The target is haloacid dehalogenase from Pseudomonas.

Target sequence: MSYFDEFLIDTLQKKGIGFLQLSKTEEAKLINEIQKKFTFVGSKIDWSTVKNSVNLNTLDRLEALAQISEALSHLTVKNVCFLGDSAIDHAYIVQIDDIKEAIDIFSEIPQHTYVFPENLCWIACITFEGDFDYVDLRPTDCSPPPTSQ

Starting minibinder sequence: NSFTPEEEELLELIERLIILREEAYFTGDPEIKKAAREQEKKIEAYEEKYGVKYPNVLQKAKAQQ

This is the structural model for those sequences.
């Protein structure tokens, strides 16, 4: 395990946040599923090719992280996957109830952090360098949107 | 399981990015974080020019571990 994996596990345990560390095989499966859906530039999803993606770079870091946490909290999911491009050797699963605190912890790690529910219905990338993007992959029209302005 | 020269150079660029990120993390120096962002752009330009891809090269390197 890397230094950042050990730091992450220690921090999660001290804060009482339940987590599951995935095996390298399980991580590879998640990476493969993401690579099937998206084109990459470097280790970052090429968001210019992603229909309806949201870029949050005009917000400060705290506001961007809060928006990502809020969007995730409105999904009907139990578990959220965290995956890094370099600093951590493993992917992790955290319960939705802890998502705000988990995002704060993972976003400090010096990497590109991907955050997504297990069913990959939504995905965000939070970078150490200060880029924030997400996309909702759920079907856009199972019912009409509410009438509002 | 040898890398092409282009793949080896991309790996060196990636290793430099990782070093810059960690240095920025431990020092808190915004100039080092800026250098990491510039290094990302170098990697992206390299991929475009030579047709090598970060995820493919990294996956190949991991398979040799």

Every structure here is computed, as is every verdict on whether a mutation helps, hurts or preserves binding; nothing is measured.

Mutating the binder's glutamate 40 to glutamine is predicted to weaken binding. Glu40, in the second helix, hydrogen bonds to the target's His112 while lying close to its negatively charged Glu129 and Asp131. Glutamine removes that like-charge pairing, but it also loses the hydrogen bond and only grazes the target. The bond seems to be worth more than the repulsion costs, and the starting design remains the current lead.

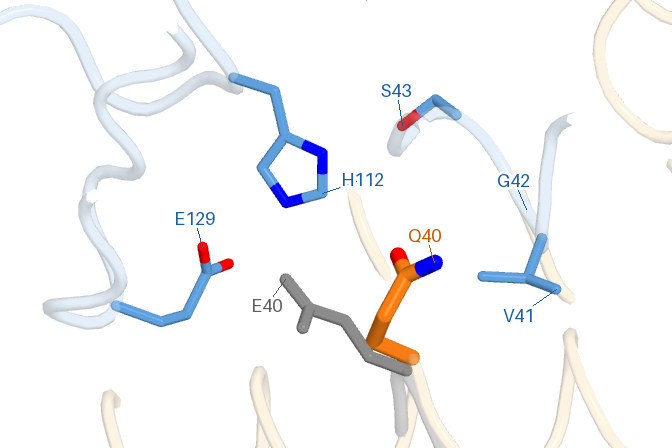
Glutamate 40 to glutamine near the target's Val41, Gly42, Ser43, His112 and Glu129, with the old side chain in gray, the new one in orange and target residues in blue. Only one of the repeated predictions is pictured each time, with dashes for its possible hydrogen bonds; only those that persist from model to model count as bonds in the text.

As a variant of the current lead, lysine 62 to glutamate is expected to bind about equally well. In this design Lys62, on the third helix, only brushes the target's Glu27, and Glu62 makes no lasting contact. With so little to lose, reversing the charge appears harmless. The mutation is not kept.

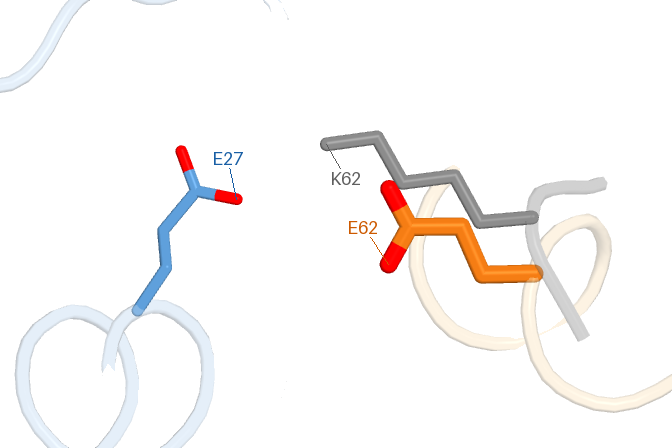
Lysine 62 to glutamate, shown with the target's Glu27.

For the double mutant of glutamate 12 to aspartate and arginine 37 to lysine, predicted binding is essentially unchanged. Position 12, in the first helix, has no steady contact either way. In the second helix, Lys37 still rests against the target's Glu129, but lacks arginine's hydrogen bond to that residue's backbone and its salt bridge to Asp131. The binder's Asn56 gains a hydrogen bond to the target's Gln35, which may compensate. Neither mutation is carried forward.

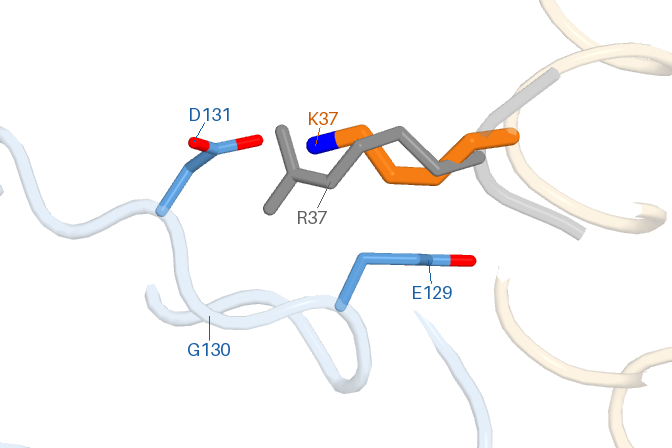
Arginine 37 to lysine beside the target's Glu129, Gly130 and Asp131.

With glutamate 47 to leucine, the modelled interface is likely far worse than the current lead's. Glu47, in the second helix, hydrogen bonds to the backbone of the target's Gly42, something a leucine side chain cannot do. That bond may be an important anchor, but the mutant cannot be placed reliably on the target, so the explanation is tentative.

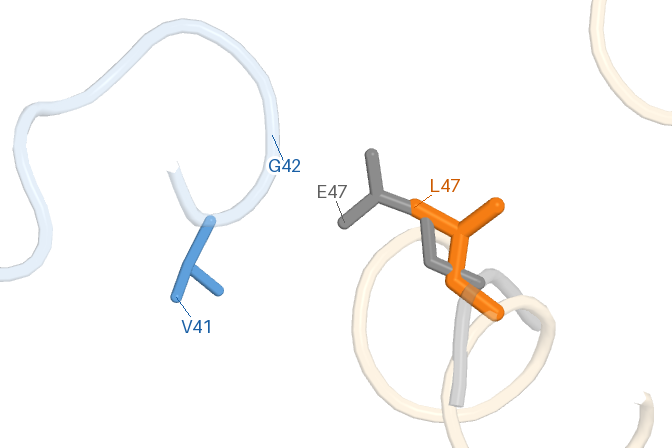
Glutamate 47 to leucine near the target's Val41 and Gly42, with the mutant laid onto the earlier design's pose.

Next comes glutamine 59 to leucine, and the result is a tighter predicted binder. Gln59, on the third helix, has no steady partner, whereas leucine settles against Ala28 and Ile31, a greasy patch on a target helix. Three hydrogen bonds appear elsewhere: from the binder's Tyr54 to the backbone of the target's Asp85, from Asn56 to the target's Gln35, and from Gln65 to the target's Lys24. The hydrophobic contact plausibly seats this whole end of the binder more snugly. This mutant becomes the current lead.

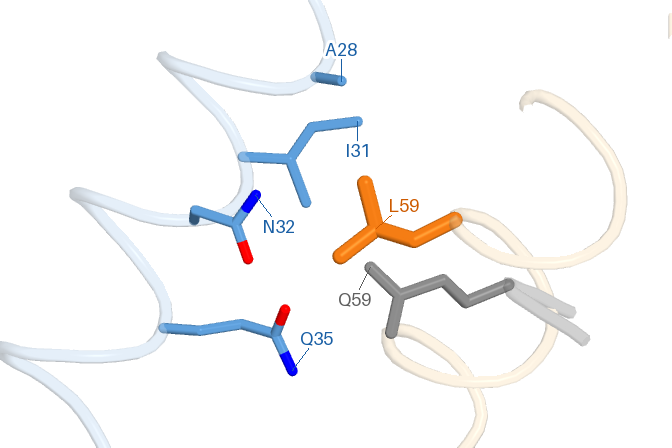
Glutamine 59 to leucine with the target's Ala28, Ile31, Asn32 and Gln35.

Changing tyrosine 25 to isoleucine should make binding much weaker, according to the prediction. From the first helix, the binder's Tyr25 lies against the target's Phe4, Pro110 and Phe128. Isoleucine keeps the latter two but no longer reaches Phe4. A short, branched side chain probably cannot fill this aromatic site as a flat ring does, so tyrosine stays.

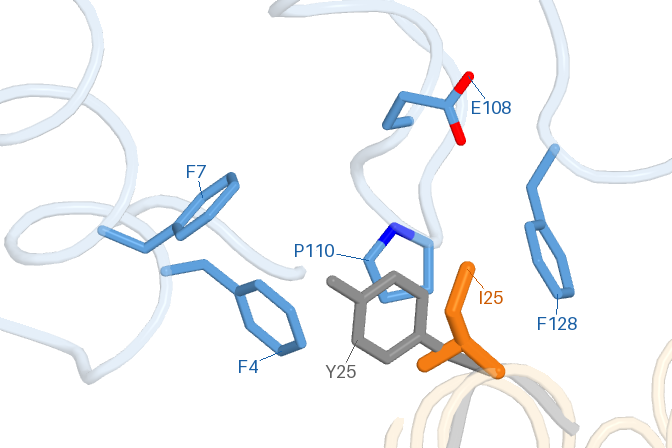
Tyrosine 25 to isoleucine among the target's Phe4, Phe7, Glu108, Pro110 and Phe128.

Tried again on the Leu59 lead, lysine 62 to glutamate gives a far weaker predicted binder. Lys62 now forms a salt bridge with the target's Glu27 and leans on its Ile31. Glutamate loses both, and would bring a negative charge toward an acidic partner. The binder's Tyr54 also loses its backbone hydrogen bond, and its Pro55 comes away from the target's Gln35 and Phe40. The same mutation was neutral earlier, presumably because the lysine was not yet engaged.

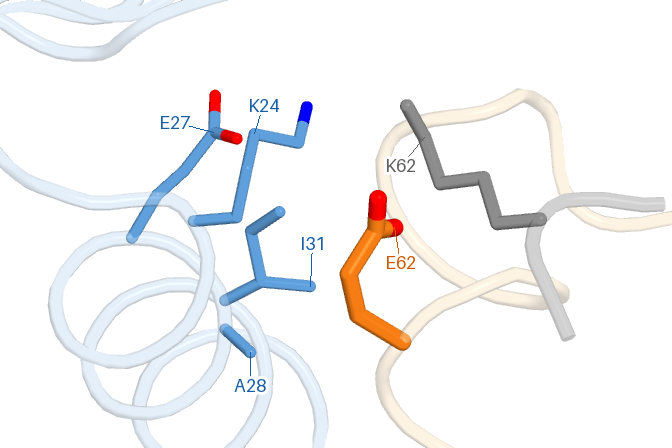
Lysine 62 to glutamate near the target's Lys24, Glu27, Ala28 and Ile31, with the old binder laid onto the new pose.

When glutamate 44 to aspartate is combined with glutamine 65 to glutamate, computed binding is severely impaired. Asp44, in the second helix, keeps the contact with the target's Val41 and even adds a hydrogen bond to the Gly42 backbone. At the binder's tail, Glu65 gives up glutamine's hydrogen bond to the target's Lys24 and hardly meets it. These modest shifts do not explain so large a drop, and neither mutation can be singled out. Both are discarded.

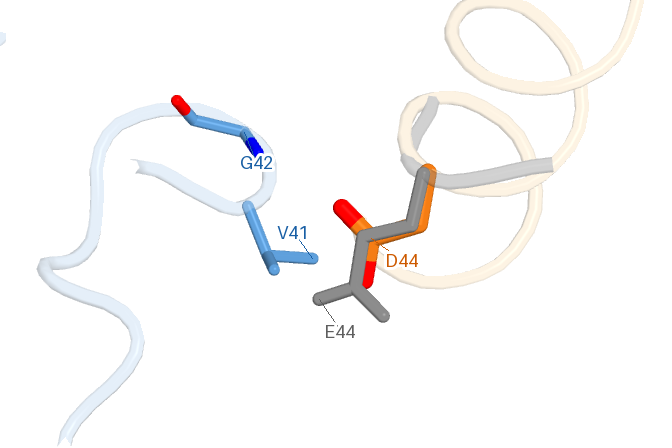
Glutamate 44 to aspartate beside the target's Val41 and Gly42.

For proline 55 to aspartate, the predicted fit is much poorer than the current lead's. Pro55, on the third helix, nestles against the target's Gln35 and Phe40. Aspartate hydrogen bonds to Gln35 but abandons Phe40. Nearby on the binder, Tyr54 and Asn56 lose their hydrogen bonds, and Leu59 loses the target's Ala28. A charged group seems ill suited to this partly hydrophobic spot.

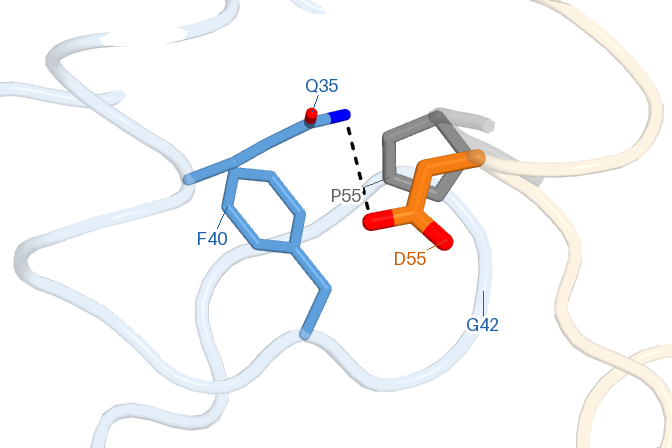
Proline 55 to aspartate with the target's Gln35, Phe40 and Gly42.

The next mutation is glutamate 40 to tryptophan, and the mutant is predicted to bind far more loosely. No dependable binding pose emerges, so there are no new contacts to interpret. Tryptophan cannot mimic the carboxylate's hydrogen bond to the target's His112, and its bulk may crowd the site. Both replacements point to the value of that bond, and Glu40 stays.

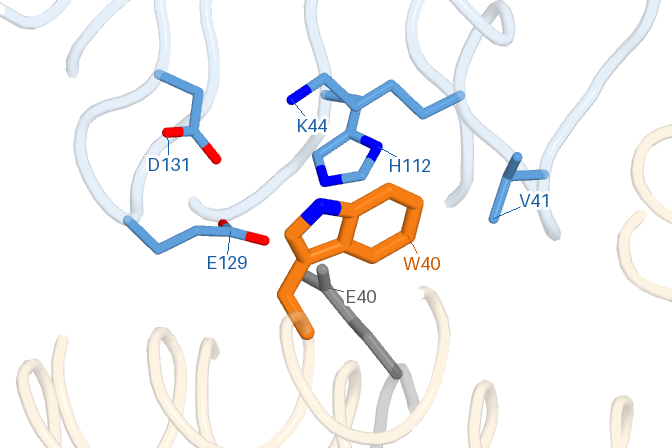
Glutamate 40 to tryptophan near the target's Val41, Lys44, His112, Glu129 and Asp131.

Adding lysine 34 to glutamate together with leucine 58 to tyrosine should tighten binding in the model. Position 34, in the second helix, has no steady target contact before or after. On the third helix, Leu58 only skims the target's Ile31 and Asp85, while the longer tyrosine lies against the loop residues Asp85 and Ser86. That new packing is a plausible source of the gain, though the mutations are not tested separately. Both go into the current lead.

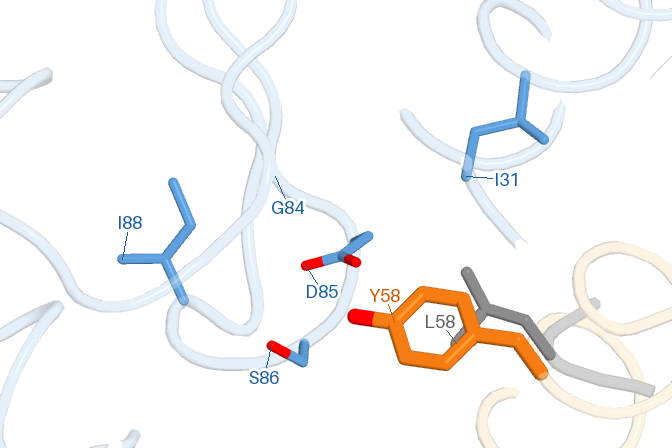
Leucine 58 to tyrosine with the target's Ile31, Gly84, Asp85, Ser86 and Ile88.

Built on that lead, proline 55 to phenylalanine is predicted to be a stronger binder. Where proline touches the target's Gln35 and Phe40, the larger ring keeps Phe40 and reaches Ile31, Ser43 and Asp85. The binder's Tyr54 and Lys62 gain packing against the target's Asp85 and Asp89, respectively, while Asn56 gives up its hydrogen bond. Filling the space between the target's helix and loops apparently outweighs that loss. This mutant is now the current lead.

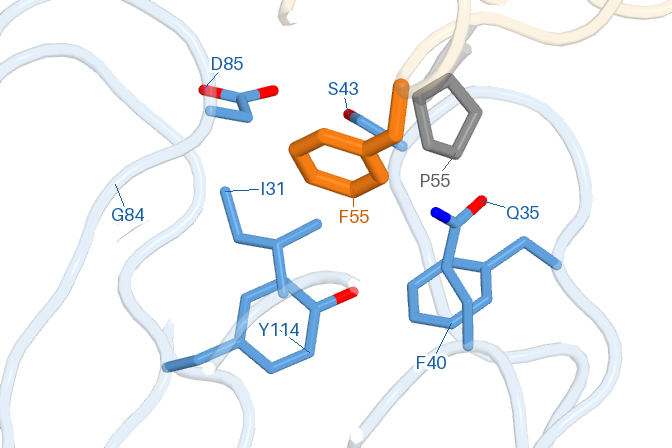
Proline 55 to phenylalanine among the target's Ile31, Gln35, Phe40, Ser43, Asp85 and Tyr114.

In the tyrosine 25 to phenylalanine mutant, modelled binding is about the same. Phenylalanine keeps the contacts with the target's Phe4, Pro110 and Phe128. Set beside the isoleucine result, this suggests that the ring matters and the hydroxyl is dispensable. The current lead keeps its tyrosine.

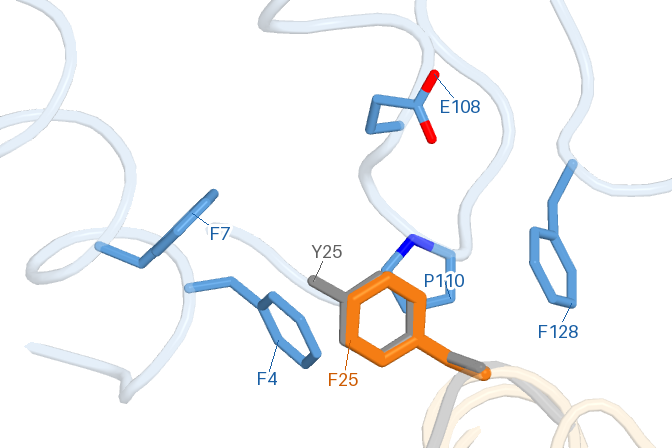
Tyrosine 25 to phenylalanine among the target's Phe4, Phe7, Glu108, Pro110 and Phe128.

With phenylalanine 55 to threonine, the computed interface is likely worse than the current lead's. Threonine touches the target's Phe40 and hydrogen bonds to its Gln35, but loses Ile31, Ser43 and Asp85. Elsewhere on the binder, Lys53 and Asn56 gain hydrogen bonds and Tyr58 meets the target's Ile31, while Tyr54 and Lys62 lose the packing they had just acquired. The added polar contacts do not seem to replace a large hydrophobic ring, so Phe55 stays.

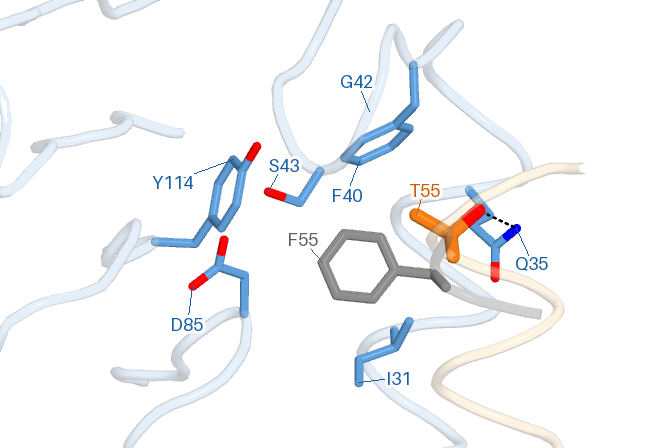
Phenylalanine 55 to threonine with the target's Ile31, Gln35, Phe40, Ser43, Asp85 and Tyr114.

Turning to phenylalanine 26 to valine, the mutant is expected to bind about as tightly as the current lead. Phe26, in the first helix, rests on the target's Tyr3 and Phe4, and valine holds on to neither. The aromatic contact looks useful but apparently contributes little. The mutation is not adopted.

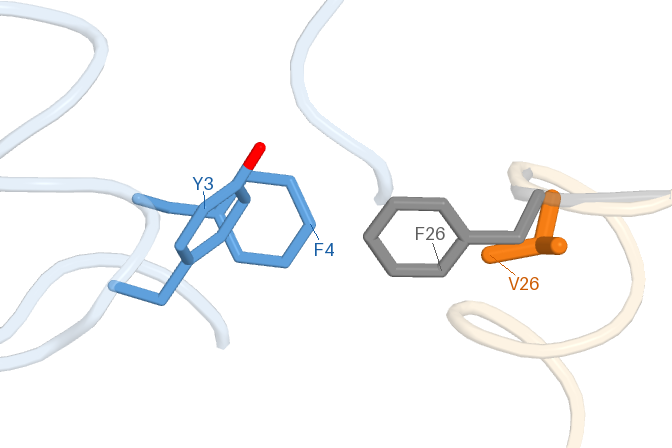
Phenylalanine 26 to valine beside the target's Tyr3 and Phe4.

Swapping arginine 37 to threonine should make little difference to predicted binding. Threonine loses the hydrogen bond to the backbone of the target's Glu129, and the binder's Arg21 loses its salt bridge to the same residue. Meanwhile, the binder's Lys33 gains a hydrogen bond to the backbone of the target's Phe128. As the earlier lysine mutant also suggested, arginine appears replaceable here, though the current lead retains it.

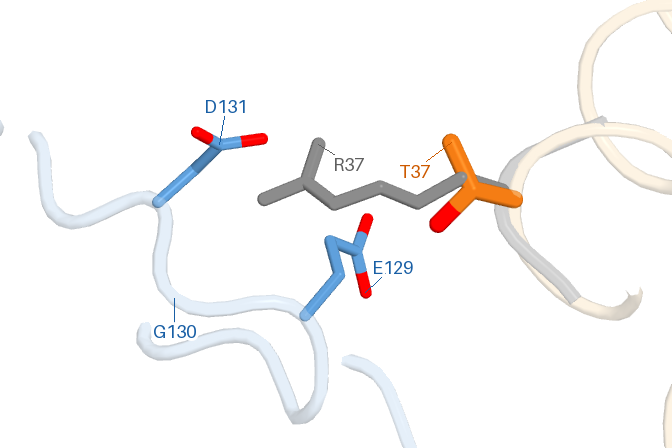
Arginine 37 to threonine near the target's Glu129, Gly130 and Asp131.

A mutant carrying isoleucine 19 to glutamate and tyrosine 50 to histidine is predicted to be an equally effective binder. These positions, in the first and second helices, make no steady contact with the target before or after, which fits the neutral result. Neither mutation is kept.

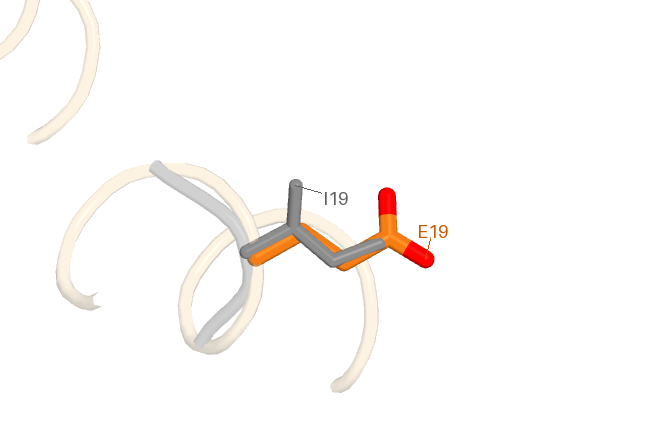
Isoleucine 19 to glutamate, with no target residue close enough to be drawn.

For phenylalanine 26 to arginine, computed binding is about level with the current lead's. Like valine, arginine lets go of the target's Tyr3 and Phe4 without finding another partner. Two very different replacements are tolerated, which suggests that this position carries little of the load. Phe26 remains in place.

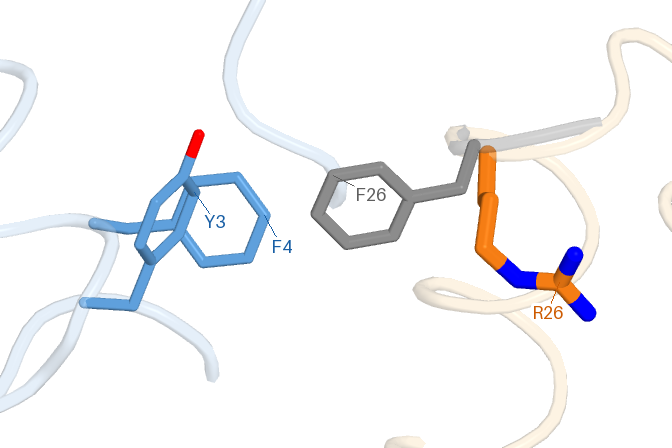
Phenylalanine 26 to arginine beside the target's Tyr3 and Phe4.

The best design overall combines lysine 34 to glutamate, proline 55 to phenylalanine, leucine 58 to tyrosine and glutamine 59 to leucine. It is predicted to bind far better than the starting design, and its interface is modelled with confidence.

Final sequence: NSFTPEEEELLELIERLIILREEAYFTGDPEIKEAAREQEKKIEAYEEKYGVKYFNVYLKAKAQQ

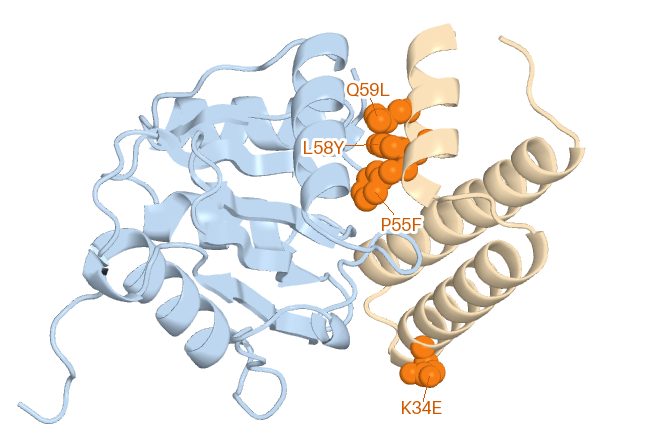
The whole final complex, with the target in pale blue, the binder in pale orange and the side chains that differ from the start as orange spheres.

So what does this target want? The predictions favor hydrophobic packing from the binder's third helix: a large ring at 55 against the target's Ile31 and Phe40, and leucine at 59 against its Ala28 and Ile31. Tyrosine at 58 fits along the target's Asp85 and Ser86, although it was only tested with a second mutation. On the first helix, they favor tyrosine or phenylalanine at 25, spanning the target's Phe4, Pro110 and Phe128.

Among polar contacts, the predictions favor glutamate at 40 for the target's His112, glutamate at 47 for its Gly42 backbone and, once the third helix is seated, lysine at 62 for its Glu27. The binder's Arg21 and Tyr54 also engage the target's Asp85, but neither was mutated, so their importance is untested. Binder positions 26 and 37 look tolerant, as do 12, 19 and 50, which make no steady contact.

The predictions argue against isoleucine at 25, glutamine or tryptophan at 40, leucine at 47, small polar or acidic residues at 55, an acid at 62 when it faces the target's Glu27, and the pairing of aspartate at 44 with glutamate at 65.